# Shaping a minibinder against a BppU N-terminal domain-containing protein

The starting design is a 72-residue minibinder that rests its second and third helices, and the loop between them, against strands and loops of its target. That target is a BppU N-terminal domain-containing protein from Verrucomicrobia bacterium LW23, possibly just one domain of it. Every structure and binding outcome here is predicted by computer, and none is measured.

Target sequence: MKLYIDRSSAELLTTEVRVKLGTRIRLDLVFTEGGRPVALKSDATGRLAAKSALVDATYSLDTPSWTPGASAGVYTFIVNVDDPSLIARFTDQPELTFVAEIEWREGGCIYKTPTFRLIVQNRVITE

Starting design: SPRERLERLIAEVRRAEASGDAAATRRAARRLLREVPSLLQDMPVEDPFFIDVLAIVDRIRKSLRAAAAASQ

Here is the predicted structure of the unmutated complex.
């Protein structure tokens, strides 16, 4: 799955992300300037996190680091949608919606996307 | 194919722009922006077409922001 971030505005191209409970997904961020992929500084770090509500003290999903990709401007999260604490939130709901954000640090500055919706669909196959 | 679908969506934006119909242009632009993430999903980021699509998306997003600001 690819997400696209305009580096100058910190905006995502999409406003929601849909994933399946019980999976581990590769999520590639593509940073762009003027419509072109652009590398961040070599010491840049990133985090993807989600909460069920902004006031929650704990994250429902937290991917605290990324790996730089082979191509300039690409950074990869491995998102554990199969985490036991996340699975435990589901009983009979067909899906749960979380508020999520991507944060990155570059050159002593902190940047964040606008809040987006992370929709986690419940499992059908549980074995 | 994802490339053919993107080519059609881009052509619709260009056709609407050429007609001078601002509302038709915004509708075509929003359709393209909605589909780009999924249609580029499996395309290498080094593909010249991938890069061309991102440049078109940047232009369109800037145009939509400018139109929104002008309506205030």
């Amino acid at each position: 799955m690819k997400l696209y971030i305009d580096r100058s505005s910190a905006e995502l191209l999409t406003t929601e992300v849909r994933v399946k409970l019980g999976t581990r997904i590769r999520l590639d961020l593509v940073f762009t300037e003027g419509g072109r992929p652009v590398a961040l500084k070599s010491d840049a770090t990133g985090r993807l996190a989600a909460k069920s509500a902004l006031v929650d003290a704990t994250y429902s999903l937290d991917t605290p680091s990324w790996t730089p990709g082979a191509s300039a401007g690409v950074y990869t999260f491995i998102v554990n949608v199969d985490d036991p604490s996340l699975i435990a939130r589901f009983t009979d709901q067909p899906e749960l919606t979380f508020v999520a954000e991507i944060e990155w640090r570059e050159g002593g500055c902190i940047y964040k996307t606008p809040t987006f919706r992370l929709i986690v669909q419940n499992r059908v196959i549980t074995e | 194919s994802p490339r053919e679908r993107l080519e059609r969506l881009i052509a619709e934006v260009r056709r609407a722009e050429a007609s001078g119909d601002a509302a038709a242009t915004r509708r075509a632009a929003r359709r393209l922006l909605r589909e780009v993430p999924s249609l580029l999903q499996d395309m290498p980021v080094e593909d010249p077409f991938f890069i061309d699509v991102l440049a078109i998306v940047d232009r369109i997003r800037k145009s939509l922001r400018a139109a929104a600001a002008a309506s205030q």

Binder residues L40, F50 and L54 gather around the target's Y4, while V36, P37, V57 and R61 meet its L13. The binder's Q41 hydrogen-bonds with target K2, and its R61 and R65 form salt bridges with target E11. Binder D58 lies near the target's similarly charged D6.

Each variant is made from the best design so far, called the parent, and compared with it.

## 1. E46→Q

Q: What does E46→Q do in the binder's connecting loop?

A: The variant scores level with the parent and is not kept. E46 hydrogen-bonds to target S71. Glutamine offers similar reach without the charge, but its placement is too uncertain to tell whether that bond survives.

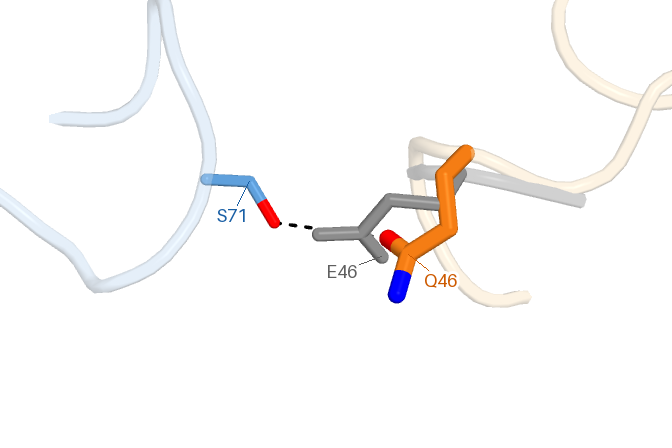
E46→Q beside target S71, with the old side chain in gray, the new one in orange and target residues in blue. These views use one predicted model apiece and draw its polar contacts as dashes; a bond that most other predictions lack is treated as absent in the text.

## 2. E46→F

Q: How does E46→F fare at the same position?

A: It is a poorer predicted binder, so E46 stays. Phenylalanine's ring cannot reproduce the hydrogen bond to target S71, and the model gives no reliable pose. A bulky, nonpolar group may be ill suited to this spot.

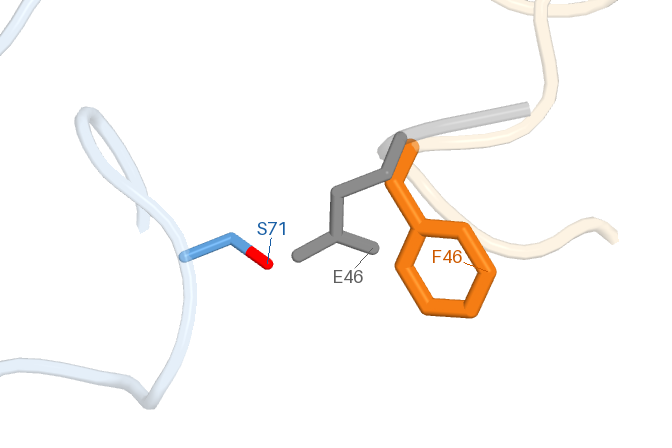
E46→F beside target S71.

## 3. L54→I

Q: What follows from L54→I in helix 3?

A: Predicted binding is essentially unchanged, and the parent stands. L54 rests against target Y4, G35 and P37. Isoleucine is equally large and hydrophobic, which may explain the tie, though its own contacts cannot be trusted.

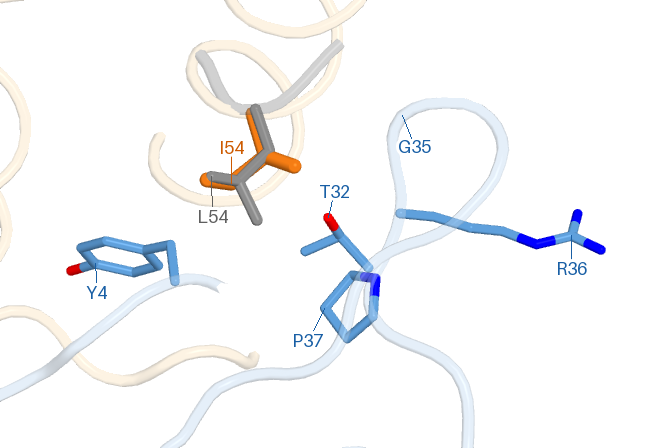
L54→I among target Y4, T32, G35, R36 and P37.

## 4. A55→T and V57→I

Q: What do A55→T and V57→I do together in helix 3?

A: The pair underperforms in silico and is dropped. In the parent, A55 grazes target G35 and V57 leans on target L13. Both replacements are larger and might crowd the interface, but the pose is unresolved and neither edit is tested alone.

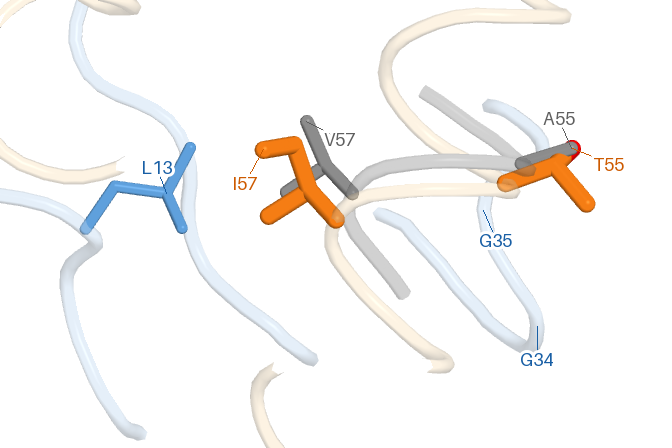
A55→T and V57→I near target L13, G34 and G35.

## 5. D42→S

Q: How does the design respond to D42→S in the loop?

A: It is predicted to bind more weakly, so D42 remains. The aspartate only brushes target K2. Serine might forfeit an attraction to that lysine or alter the loop's shape, but without a dependable pose these are guesses.

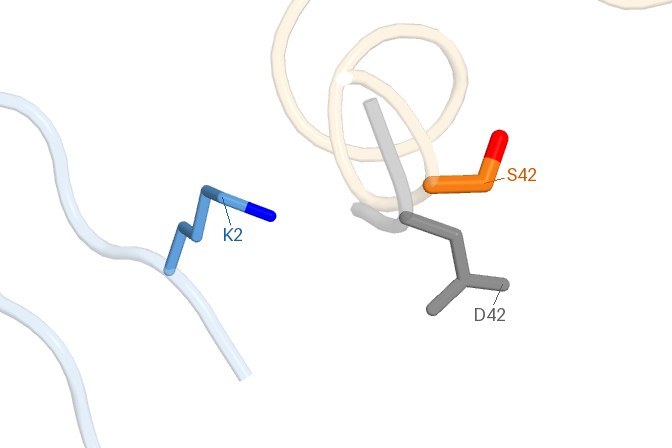
D42→S near target K2.

## 6. F50→H

Q: What comes of F50→H in helix 3?

A: This variant scores far above the parent and replaces it. F50 simply lies against target Y4, whereas H50 keeps that contact and adds a hydrogen bond to it. Elsewhere, binder L40 gains a backbone hydrogen bond to target K2, and V45 meets target V30. Binder L54 loses touch with target P37, and D58 with target G35.

Histidine is a flat ring with polar nitrogens, so it can both nestle against a tyrosine and bond to it. That dual ability plausibly helps seat the binder.

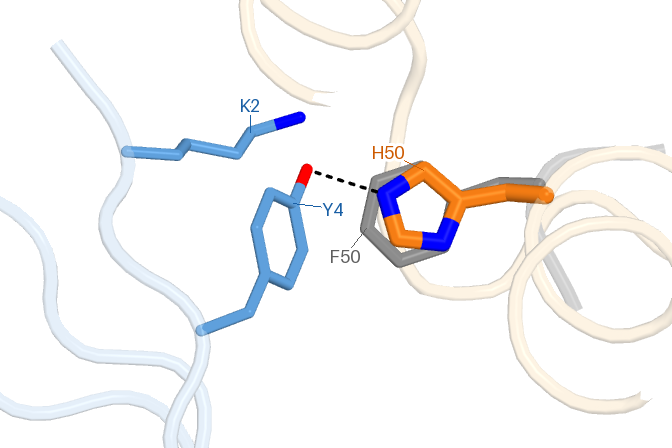
F50→H beside target K2 and Y4.

## 7. V36→T and D58→Q

Q: What happens with V36→T in helix 2 and D58→Q in helix 3?

A: The combination is a better predicted binder, and both edits carry forward. T36 only skims target L13, where valine made fuller contact. D58 sat against target G34 with its negative charge near target D6. Neutral Q58 rests on D6 and hydrogen-bonds to target T32. Binder I51 also gains contact with target G35, and R65 settles against target E11.

Relief of charge repulsion is an appealing explanation, but the two edits arrive together and share the result.

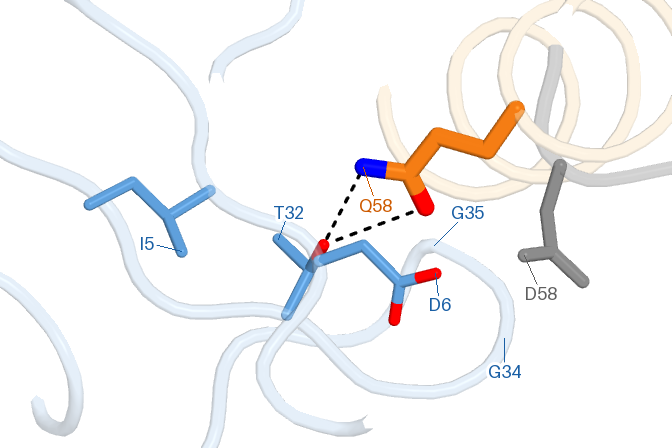
D58→Q among target I5, D6, T32, G34 and G35.

## 8. E46→Q

Q: What does E46→Q do in this parent?

A: Predicted binding holds steady, and the edit is not adopted. Q46 gives up the hydrogen bond to target S71 and makes only glancing contact with target P37. The tie suggests that this bond contributes little.

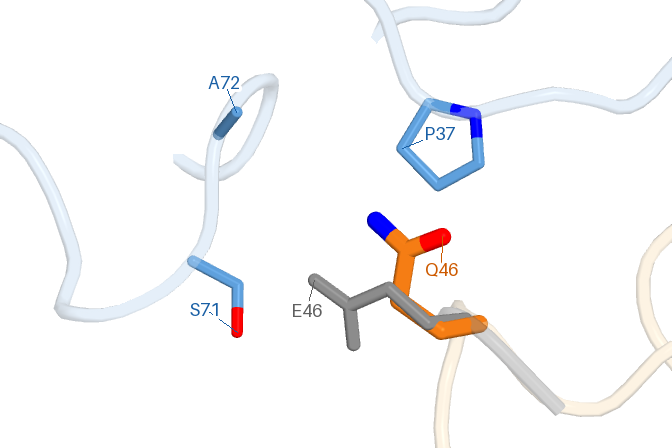
E46→Q near target P37, S71 and A72.

## 9. I51→V

Q: How does I51→V in helix 3 compare?

A: The two designs perform alike in silico, so I51 stays. Isoleucine covers target G35, R36 and P37, and the shorter valine keeps G35 and R36. A hydrogen bond that the parent's H50 now makes to target K2 also disappears. These losses appear tolerable.

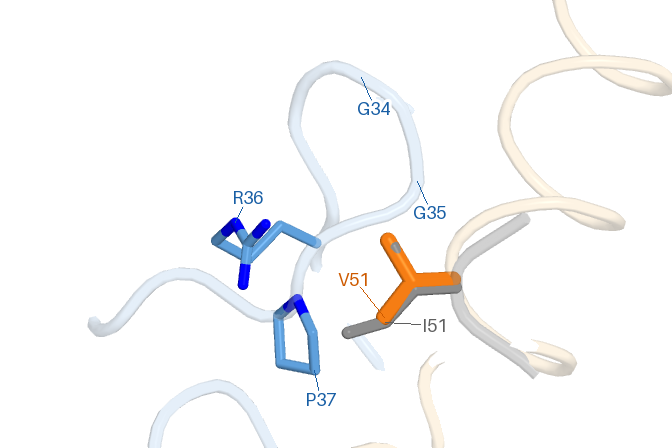
I51→V against target G34, G35, R36 and P37.

## 10. L33→M and A55→Q

Q: Where do L33→M in helix 2 and A55→Q in helix 3 leave the design?

A: It scores below the parent, and neither edit is kept. M33, like leucine, hardly reaches target L13. A55 only skirts target G34 and G35, while Q55 presses against G34 and hydrogen-bonds to its backbone. Binder T36 gains contact with target L13, but H50 loses its bond to target K2, and I51 leaves target G35.

The longer residue at 55 may displace its neighbours, although the methionine's share is unknown.

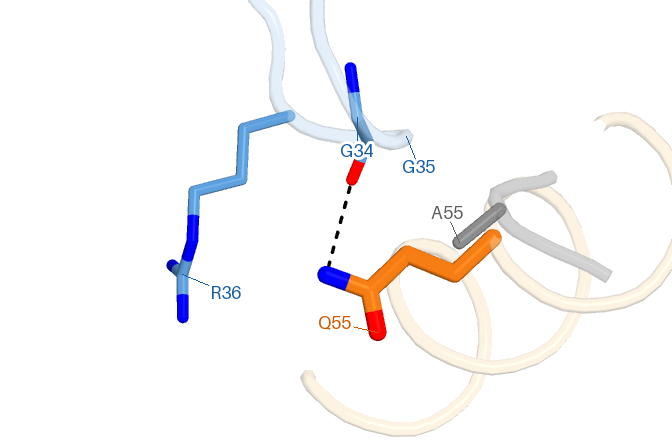
A55→Q beside target G34, G35 and R36.

## 11. L40→N and H50→R

Q: What is the effect of L40→N in helix 2 with H50→R in helix 3?

A: The variant is a far poorer predicted binder and is discarded. In the parent, both residues lie against target Y4. L40 bonds to target K2 through the backbone, and H50 hydrogen-bonds to K2 and Y4.

The variant has no credible pose. Asparagine removes hydrophobic surface, and arginine trades a compact ring for a long, positive chain near a lysine. Either could be responsible.

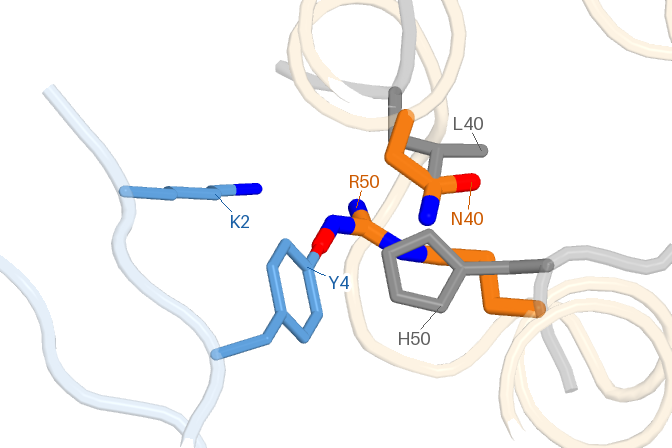
L40→N and H50→R near target K2 and Y4.

## 12. R61→Q

Q: What does R61→Q in helix 3 bring?

A: It outperforms the parent in silico and takes its place. R61 forms a salt bridge with target E11, hydrogen-bonds to the backbone of target L12 and L13, and lies along L13. Q61 retains just the L12 bond and the contact with L13.

The contacts alone do not explain the gain. Perhaps the shorter, neutral side chain fits this loop more easily while R65 still pairs with E11.

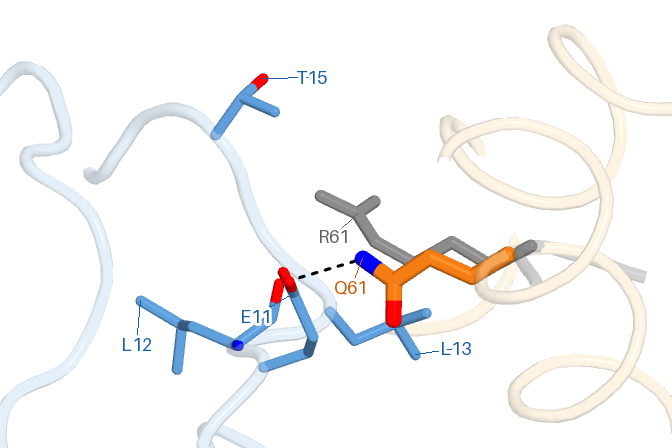
R61→Q near target E11, L12, L13 and T15.

## 13. Q58→A and Q61→R

Q: How do Q58→A and Q61→R fare together in helix 3?

A: Binding is predicted to be weaker, so both glutamines stay. A58 has no consistent contact, giving up target D6 and the hydrogen bond to T32. R61 regains the salt bridge to target E11 and still touches L13, but lacks the bond to L12's backbone.

Arginine has already scored below glutamine at 61, so the alanine's own cost remains unclear.

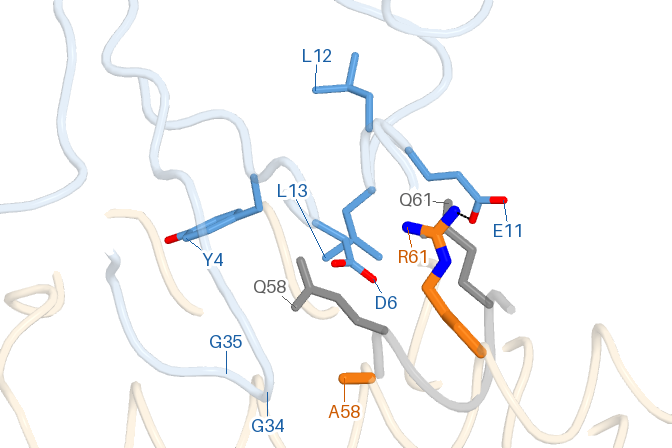
Q58→A and Q61→R near target Y4, D6, E11, L12, L13, G34 and G35.

## 14. E46→N

Q: What about E46→N in the loop?

A: It scores about the same as the parent, which is retained. The shorter N46 lightly touches target P37 and S71 without the hydrogen bond. As with glutamine, a neutral polar residue seems sufficient here.

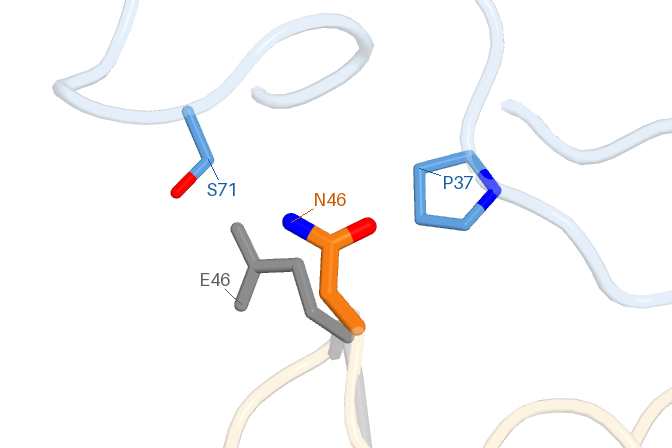
E46→N near target P37 and S71.

## 15. R65→N

Q: What results from R65→N in helix 3?

A: There is no clear change in predicted binding, and R65 stays. Arginine lies against target E11 and forms a salt bridge, while asparagine offers E11 a hydrogen bond. A polar partner may be enough, even without a positive charge.

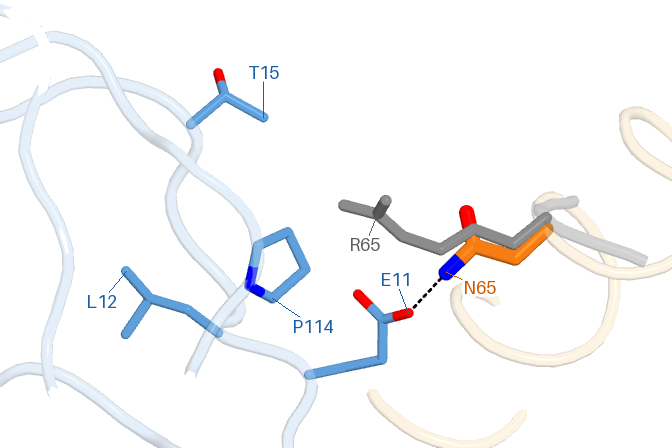
R65→N near target E11, L12, T15 and P114.

## 16. Q58→W

Q: How does Q58→W perform in helix 3?

A: It ties with the parent in silico and is set aside. Tryptophan preserves the contact with target D6 and the hydrogen bond to T32, and spreads across Y4, I5, E11, L12 and L13. Meanwhile, binder Q61 loses contact with L13. That trade may offset the added surface: touching more of the target need not improve the prediction.

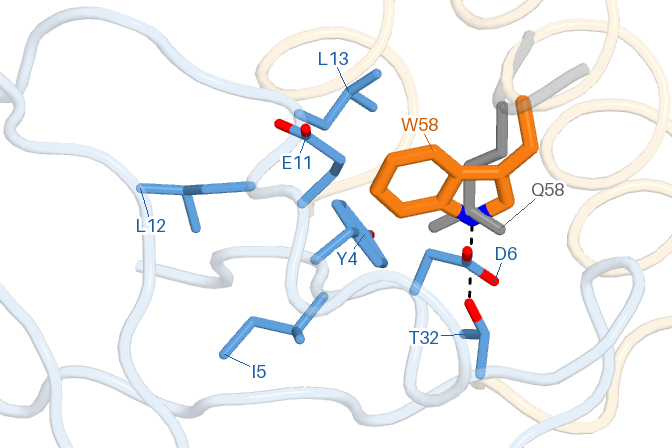
Q58→W among target Y4, I5, D6, E11, L12, L13 and T32.

## 17. L54→W and Q61→I

Q: What do L54→W and Q61→I do together in helix 3?

A: The variant is predicted to bind far more weakly, and the parent stands. L54 fits against target Y4 and G35, while Q61 touches target L13 and bonds to L12's backbone. Tryptophan may be too large for its place, and isoleucine's side chain cannot hydrogen-bond. With the pose uncertain and the edits paired, the cause stays open.

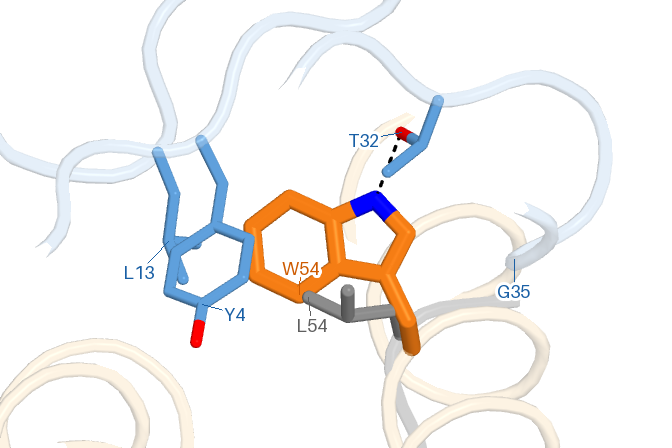
L54→W near target Y4, L13, T32 and G35.

## What this target wants

The best design is variant 12, carrying V36→T, F50→H, D58→Q and R61→Q. It scores far above the start, and its interface is predicted with confidence.

Final design: SPRERLERLIAEVRRAEASGDAAATRRAARRLLRETPSLLQDMPVEDPFHIDVLAIVQRIQKSLRAAAAASQ

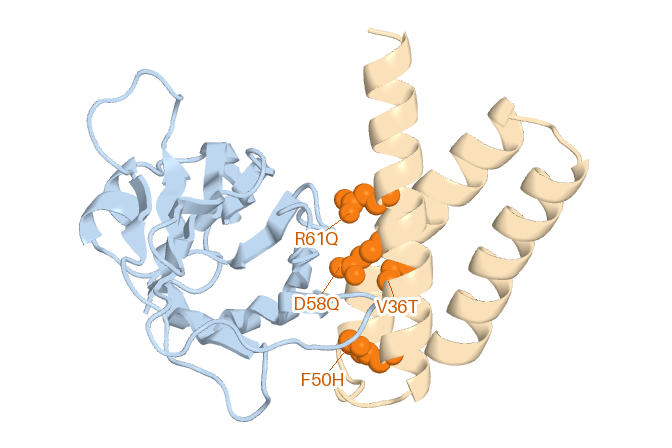
The whole final complex, with the target in pale blue, the binder in pale orange and side chains that differ from the start as orange spheres.

The predictions favor a binder built around target K2 and Y4. Binder L40, Q41 and M43 make backbone hydrogen bonds with K2, while L40, H50 and L54 enclose Y4. The clearest preference is for histidine at 50, a compact ring that also hydrogen-bonds. Moderate hydrophobic residues suit the surroundings: binder V45, I51 and L54 cover target V30, V74 and the G35–P37 loop, and binder P37 and V57 meet target L13.

Farther along helix 3, the predictions favor neutral hydrogen-bonding side chains. Glutamine at 61 reaches the target's L12 backbone and outperforms arginine. Glutamine or tryptophan at 58 reaches target T32 without setting a negative charge beside D6. Positions 46 and 65 accept the polar alternatives tried.

The predictions argue against phenylalanine at 46 and serine at 42. Evidence from paired edits, which is less certain, also cautions against enlarging position 55, combining asparagine at 40 with arginine at 50, or combining tryptophan at 54 with isoleucine at 61.